Interviewer: The binder covers a mostly helical surface of an aspartyl-tRNA amidotransferase from Chloroflexota, where aromatic side chains lie among polar and charged ones.

The target sequence is: MSELSEKISSDLADAMRQKNEPKKTALRMVKAAIRNEEIASQTTLDDQGIVNVISKMSKQYNDSITQFKSANRDDLVQKEQTELNVLLEYLPQQLTEDEITQIAKDILSNLNEENRSNFGMIMKEIMPKLKGQADGSIVSKIVKDLL

The starting minibinder, 73 residues long, is: QSSARENLAKKRFILKRVLYHFGQENGDDDIDEDDIEEMVRELYPIFKNMPGGGVGPDEVEAMVRAQIAEDRQ

Computed backbone of the complex, before any changes:
């Protein structure tokens, strides 16, 4: 059992005792996603593996928020944001757009001229350095703006 | 990377979220035909604007019914 897995299980038990429904729901979904990933990969996830699962879930919640906003469903946006905030507690501190921009500029300055025009290569270099600290769609937009 | 499978997965995630929120508002009561019609009315505008091409209301209804049946198992 990883340290993060034990923390999540303990926090779920606490959320149940406190009747914190958004946190209970979010953490139950996290544990289900971890189990599904462990089954699919035939492995047991370490802390980084769990962070990767939660980061993927946070992207799904952000996508839902975008869609609910465009449908003028602020009631659903609020509910989703509350659960997303729970997920973010388990991720490394999220980078601001300015911090993402600085990291992207540094990586681009270290690439040779041939690789600087290859968006897929650039993203392949950038995303591992951000490991759960940034939404890939935000990173993609920032990188495109810098090219 | 935005394959048809990924686009469908995004729609299925949103469907589950709408059904979850709908269930919290309506409690444990059986979902009737008026409820399904309401869910389709809520989901269709959302799905219409998502990547991967449009879906018709009949396709949205089929997705809703399939998910309800899956959840009852």
């Amino acid at each position: 059992m990883s340290e993060l897995s034990e923390k999540i299980s303990s926090d779920l038990a606490d959320a149940m005792r406190q009747k914190n429904e958004p946190k209970k729901t979010a953490l139950r979904m996290v544990k289900a996603a971890i189990r599904n990933e462990e089954i699919a990969s035939q492995t047991t996830l370490d802390d980084q593996g769990i962070v990767n699962v939660i980061s993927k879930m946070s992207k799904q919640y952000n996508d839902s928020i975008t869609q609910f906003k465009s449908a003028n469903r602020d009631d659903l946006v609020q509910k989703e944001q509350t659960e997303l905030n729970v997920l973010l507690e388990y991720l490394p501190q999220q980078l601001t757009e300015d911090e993402i921009t600085q990291i992207a500029k540094d990586i681009l300055s270290n690439l040779n001229e041939e690789n600087r025009s290859n968006f897929g290569m650039i993203m392949k270099e950038i995303m591992p350095k951000l490991k759960g600290q940034a939404d890939g769609s935000i990173v993609s937009k920032i990188v495109k703006d810098l090219l | 990377q935005s394959s048809a499978r990924e686009n469908l997965a995004k729609k299925r995630f949103i469907l589950k979220r709408v059904l979850y929120h709908f269930g919290q508002e309506n409690g444990d009561d059986d979902i009737d035909e008026d409820d399904i019609e309401e869910m389709v009315r809520e989901l269709y505008p959302i799905f219409k604007n998502m990547p991967g091409g449009g879906v018709g209301p009949d396709e949205v209804e089929a997705m809703v019914r399939a998910q309800i049946a899956e959840d009852r198992q």

How do the two meet?

Designer: The binder's first helix makes most of the contacts, helped by its second helix and a loop. The structures and all binding verdicts here come from computation, not experiment. Each mutant is compared with the template, the best design so far.

Interviewer: Binder Arg17, in the first helix, lies against target Tyr61 and forms salt bridges with Glu80 and Glu83. What does the substitution R17M do to binding?

Designer: Predicted binding strength decreases, and the mutant has no reliable placement. Methionine keeps much of the length without the charge, which may suit this acidic spot poorly, though that is only an inference.

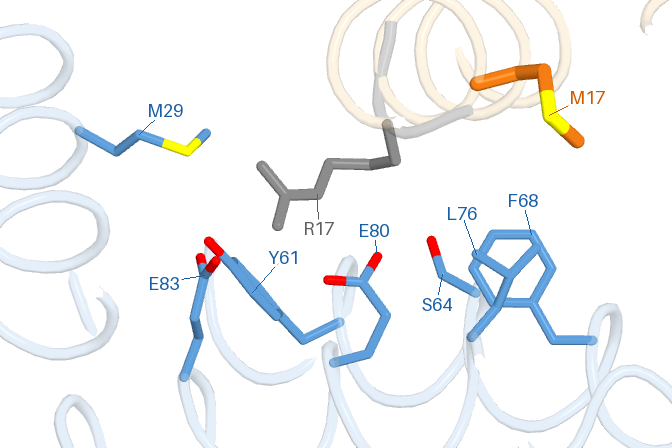
R17M laid onto the earlier pose near target Tyr61, Glu80 and Glu83, with the old side chain gray, the new one orange and target residues blue. The close-ups each come from a single predicted structure, whose polar contacts are dashed; the text follows the consensus of the predictions, so the two can differ.

Interviewer: Binder Asn49, in the second helix, has no lasting target contact. Does N49P strengthen, weaken or preserve binding?

Designer: Preserves it, by this estimate. The proline grazes target Gln67 and Ser70. Binder Lys10, His21 and Ile46 gain contacts with target Asp63, Glu80 and Gln67 respectively, without evident benefit. Asn49 stays.

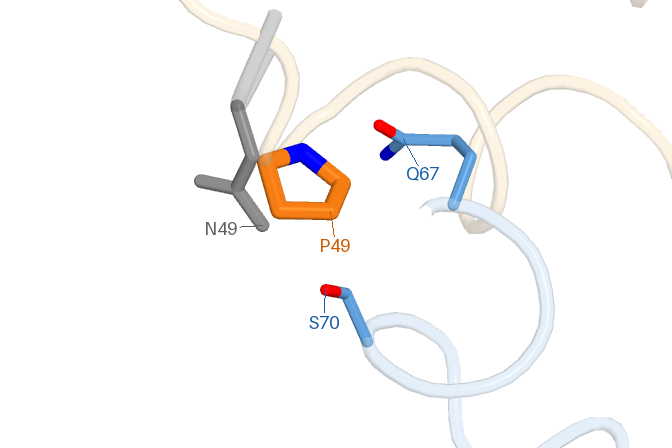
N49P beside target Gln67 and Ser70.

Interviewer: R17A truncates the arginine that reaches target Tyr61, Glu80 and Glu83. Which binds more strongly, mutant or template?

Designer: Neither; they look equivalent in the prediction. The binder shifts: Ala17 meets target Phe68, Phe13 reaches target Met29, and Tyr20 loses its hydrogen bond to target Thr25. A small residue may permit a compensating fit, so the salt bridges are not indispensable here. We keep arginine.

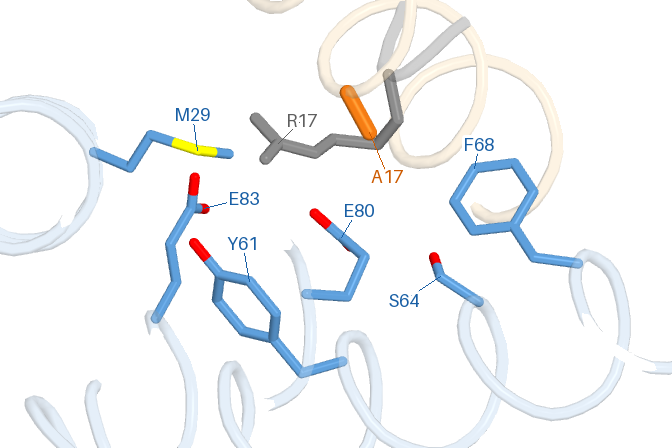
R17A among target Tyr61, Phe68, Glu80 and Glu83.

Interviewer: Binder Phe13, in the first helix, rests against target Gln60 and Tyr61. What is the impact of F13L?

Designer: Predicted binding strengthens, and this becomes the template. Leu13 retains only the Gln60 contact, but binder Arg17 now meets target Phe68, and His21 hydrogen-bonds to target Glu80. Removing the bulky ring may let the helix settle better.

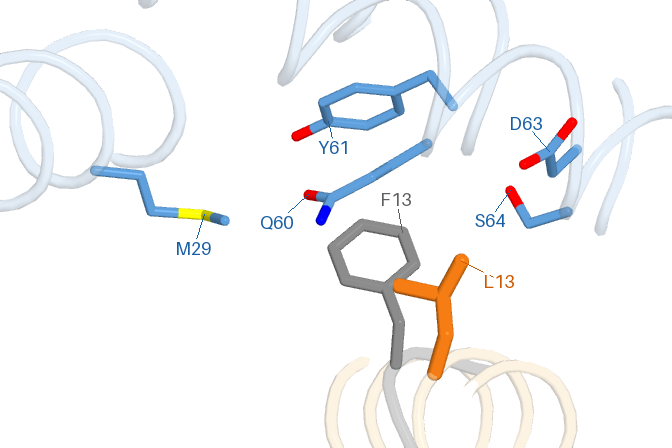
F13L beside target Gln60 and Tyr61.

Interviewer: Binder Met50, in the loop, leans on target Gln67. What is your estimate for M50I?

Designer: Binding is expected to hold, and the template stands. The shorter isoleucine only brushes Gln67. Binder Ile46 gains contact with target Arg73 while His21 loses target Leu76, changes that may offset each other.

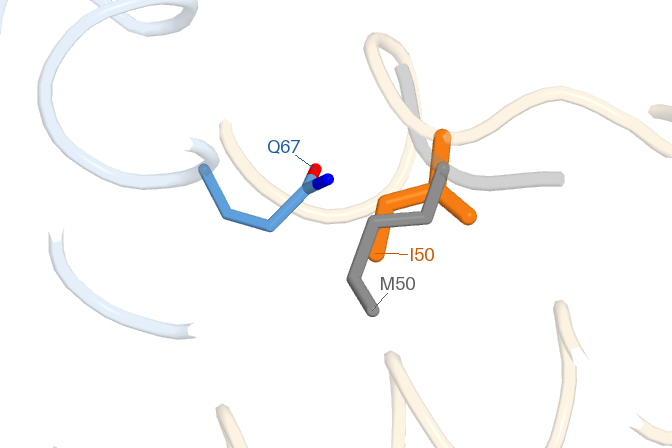
M50I near target Gln67.

Interviewer: M50Y puts an aromatic ring at that same contact with target Gln67. How does it rank?

Designer: The template is predicted to bind far more strongly. The mutant finds no convincing pose, so I can't describe its contacts. Perhaps this spot accepts aliphatic side chains but cannot accommodate a large, rigid ring.

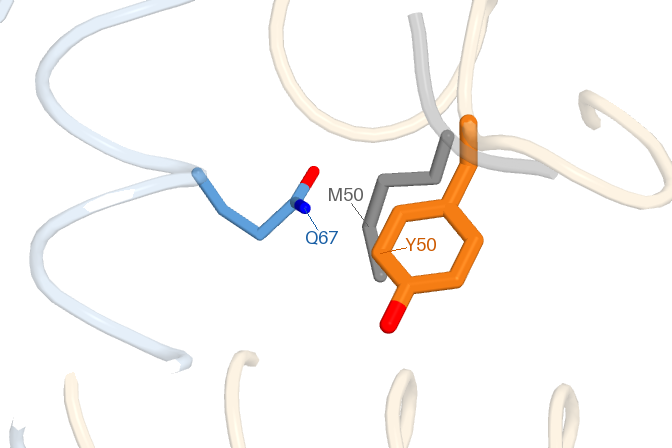
M50Y with target Gln67.

Interviewer: Binder Glu25, in the first helix, forms a salt bridge with target Lys79. What does E25L do?

Designer: Computed binding is essentially unaffected. Leucine makes no persistent target contact, suggesting that the bridge contributes little, as is common for pairs exposed to water. Glu25 remains.

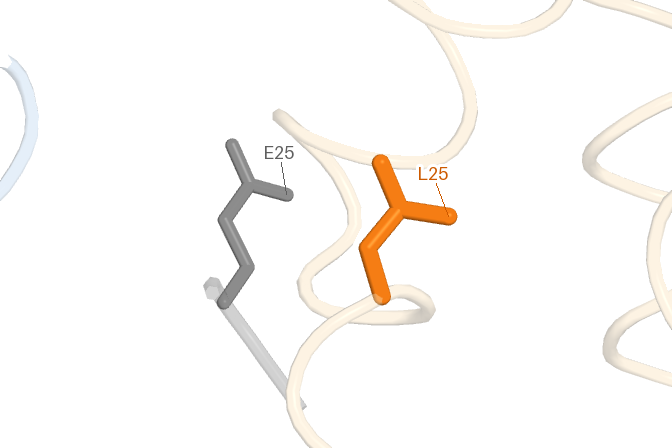
E25L with the old binder laid onto the new pose and no target residue close enough to draw.

Interviewer: Binder Glu42, in the second helix, pairs with Arg73 in a target loop. Does E42R strengthen, weaken or preserve binding?

Designer: Weakens it, by this estimate, so it is dropped. Two positive charges now sit close together and probably repel. Elsewhere, binder Arg17 loses its packing against target Glu80, while His21 gains some.

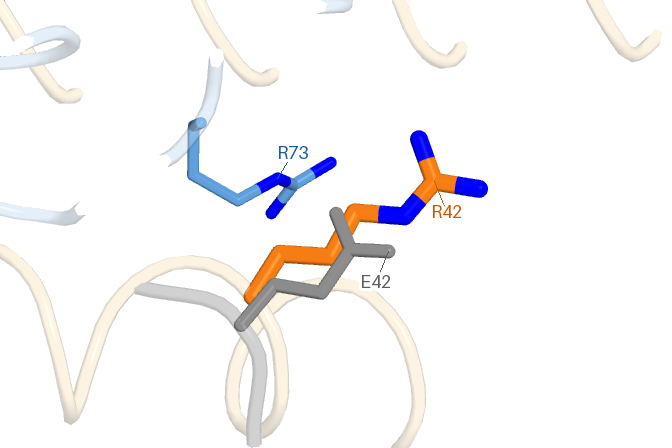
E42R beside target Arg73.

Interviewer: Binder Tyr20, in the first helix, touches and hydrogen-bonds to target Thr25. Rank Y20H against the template.

Designer: The mutant appears stronger in the model and takes over as template. His20 instead lies against target Glu83 and hydrogen-bonds to it. Binder Gln24 picks up the bond to Thr25, Arg17 gains one to target Tyr61, and His21 nestles against target Glu80. The smaller polar ring seems to allow a fuller network.

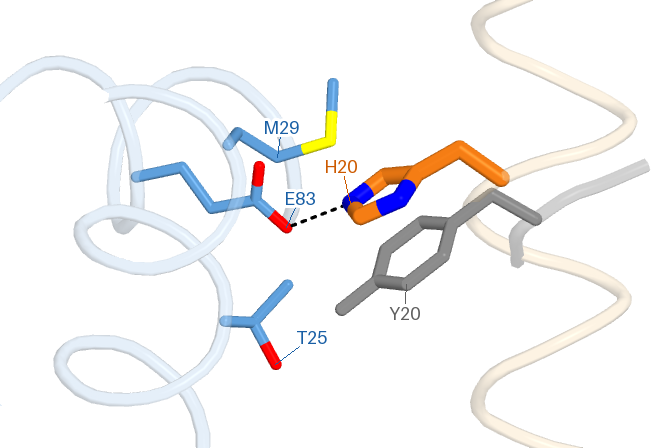
Y20H among target Thr25, Met29 and Glu83.

Interviewer: E25R reverses the charge of the binder glutamate paired with target Lys79. What is the impact?

Designer: Predicted strength is about the same, so we keep glutamate. Arg25 has no consistent target contact; its flexible side chain can presumably turn toward water.

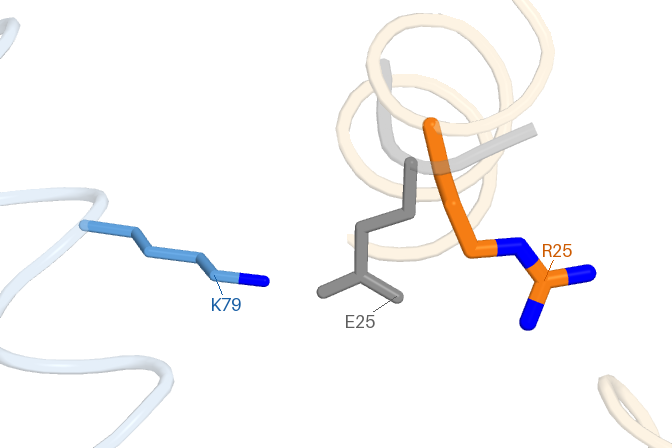
E25R with target Lys79.

Interviewer: Binder Arg17 now touches target Tyr61, Phe68 and Glu80, with a hydrogen bond to Tyr61 and salt bridges to Glu80 and Glu83. Your estimate for R17T?

Designer: Binding is predicted to weaken sharply, with no trustworthy pose, and the template stands. Threonine is too short to replace that network, and its branched side chain favors helices less than alanine does. It may be unable to adopt the shifted fit alanine found, though that involved an earlier template.

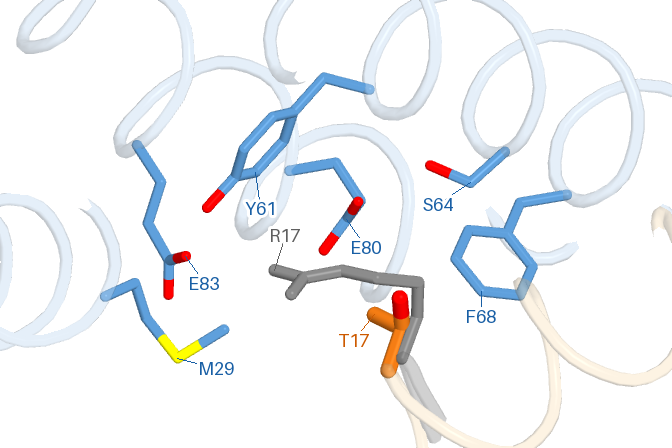
R17T laid onto the earlier pose near target Tyr61, Phe68, Glu80 and Glu83.

Interviewer: Binder Met39, in the second helix, has no regular contact with the target. Which binds more strongly, M39L or the template?

Designer: The mutant, by prediction, and it becomes the template. Leu39 also stays off the target, but nearby binder Glu42 now presses against target Arg73. Leucine might steady the helix, although the contacts alone don't explain the gain.

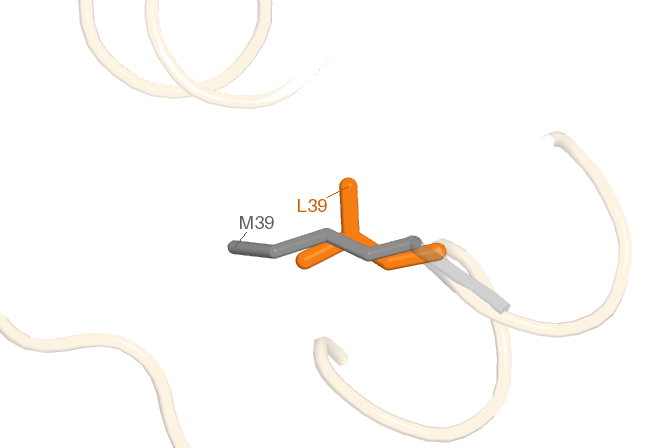
M39L, with no target residue close enough to draw.

Interviewer: Binder Asn49 still lacks a stable target contact. What does N49P do on this template?

Designer: Modelled binding is unaffected, and asparagine stays. Pro49 doesn't engage the target either. Proline often disrupts helices, but may be tolerated here because this one is ending.

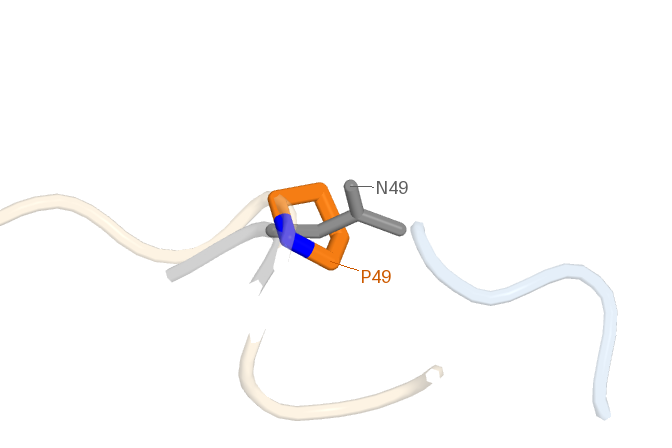
N49P, with no target residue near enough to show.

Interviewer: Binder Glu42 now has both packing and a salt bridge with target Arg73. Does E42I strengthen, weaken or preserve binding?

Designer: Preserves it, by this estimate, and Glu42 is retained. Isoleucine makes only glancing contact with Arg73. Taken with E42R, this suggests that avoiding a positive charge matters more than keeping the bridge.

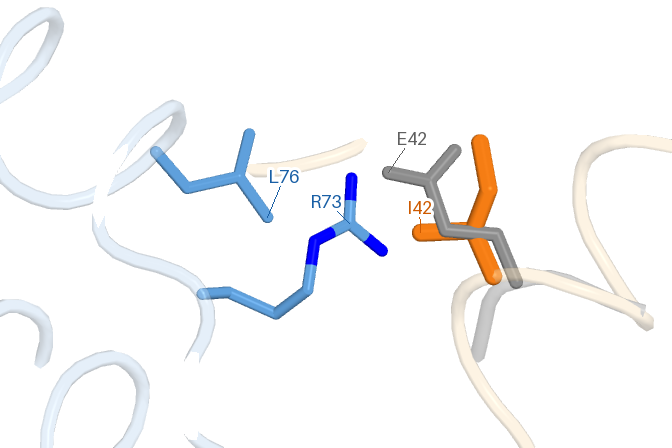
E42I near target Arg73 and Leu76.

Interviewer: Binder Leu13 sits against target Gln60. How does L13H rank?

Designer: They look equivalent computationally, so leucine stays. Histidine keeps the contact and adds a hydrogen bond to the Gln60 backbone. Both residues are smaller than phenylalanine, so size may matter more here than polarity.

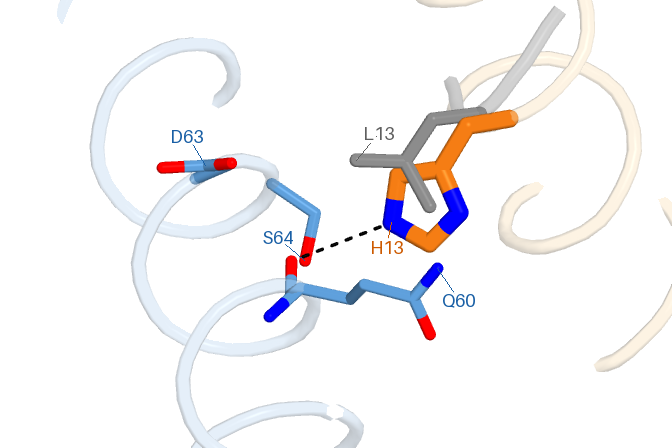
L13H beside target Gln60, Asp63 and Ser64.

Interviewer: Binder Ile46, in the second helix, contacts target Phe68 and Ala71. What is the impact of I46M?

Designer: Expected binding strength hardly changes, and we keep isoleucine. Methionine loses Ala71 but still covers Phe68, probably the more useful hydrophobic contact.

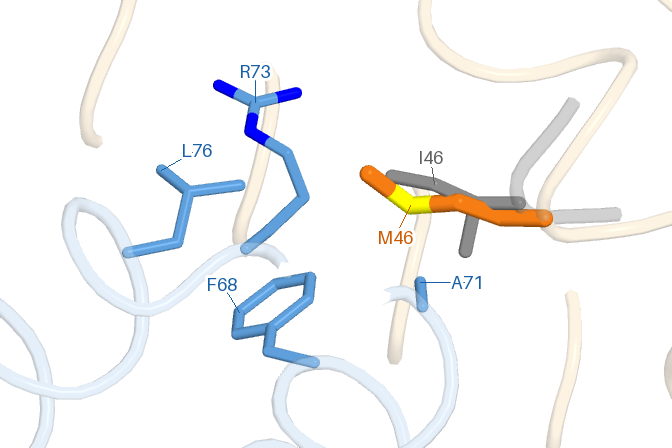
I46M near target Phe68 and Ala71.

Interviewer: Binder Glu25 still bridges to target Lys79. What is your estimate for E25R on the present template?

Designer: Binding is predicted to be preserved, and the template is unchanged. This time Arg25 lies near Lys79, yet the like charges carry no apparent cost. This pairing seems more forgiving than the one at target Arg73.

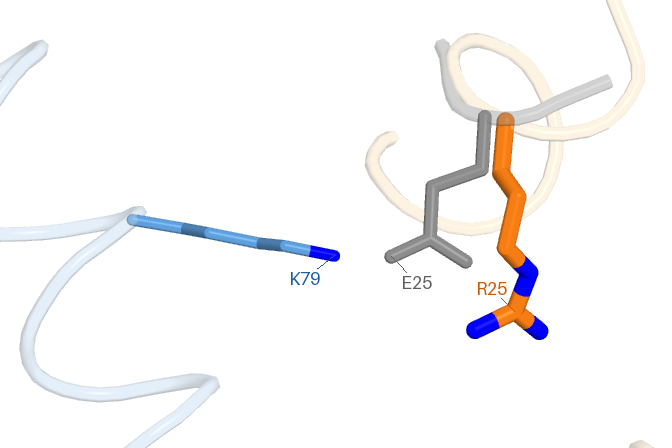
E25R beside target Lys79.

Interviewer: Binder Ile14, in the first helix, fits against target Ser64, Gln67 and Phe68. Which binds more strongly, I14V or the template?

Designer: Neither, according to the prediction, so Ile14 stays. Valine, a carbon shorter, gives up Ser64 but holds Gln67 and Phe68, which apparently suffices.

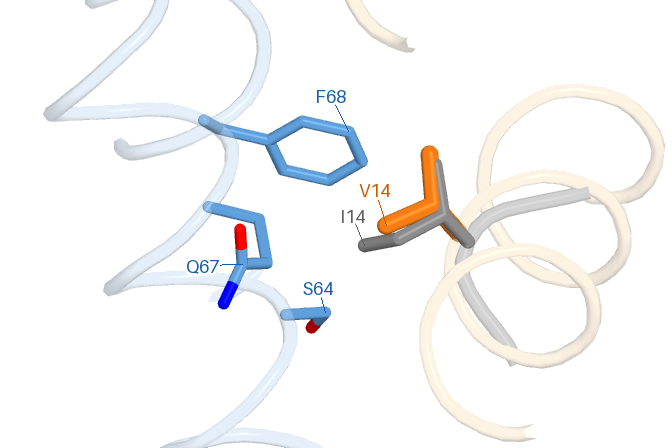
I14V against target Ser64, Gln67 and Phe68.

Interviewer: Binder His21, in the first helix, lies against target Leu76, Lys79 and Glu80 and hydrogen-bonds to Glu80. What does H21N do?

Designer: Predicted binding strength falls steeply, and the substitution is discarded. Asparagine only skims those residues and Glu83, and binder His20 loses its hydrogen bond to Glu83. Polarity alone seems insufficient; the ring probably supplies the reach and surface that hold this region together.

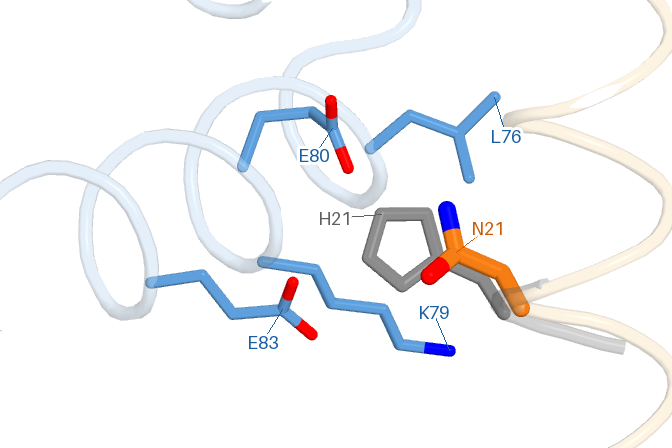
H21N among target Leu76, Lys79, Glu80 and Glu83.

Interviewer: Which design comes out best overall?

Designer: The one carrying F13L/Y20H/M39L. It is predicted to bind far better than the start, with a confidently modelled interface.

Its sequence is: QSSARENLAKKRLILKRVLHHFGQENGDDDIDEDDIEELVRELYPIFKNMPGGGVGPDEVEAMVRAQIAEDRQ

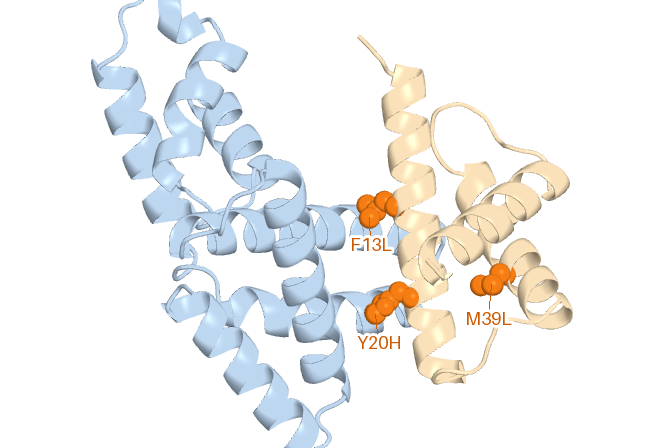
The final complex, with the target pale blue, the binder pale orange and side chains that differ from the start as orange spheres.

Interviewer: So what does this target want from a binder?

Designer: The predictions favor a first helix that presents Arg17, His20 and His21 to the acidic patch of target Glu80 and Glu83. Arg17 also reaches target Tyr61 and Phe68, while binder Gln24 hydrogen-bonds to target Thr25. Alongside, they favor aliphatic cover for Phe68 from binder positions 14, 18 and 46, with valine acceptable at 14 and methionine at 46.

Binder position 13 suits a medium-sized leucine or histidine against target Gln60, position 50 takes methionine or isoleucine near target Gln67, and leucine is preferred at 39, away from the interface. Positions 25 and 49 are permissive, and the salt bridges from 25 and 42 each look optional.

The predictions argue against methionine or threonine at 17, asparagine at 21, tyrosine at 50, and a positive charge at 42 facing target Arg73.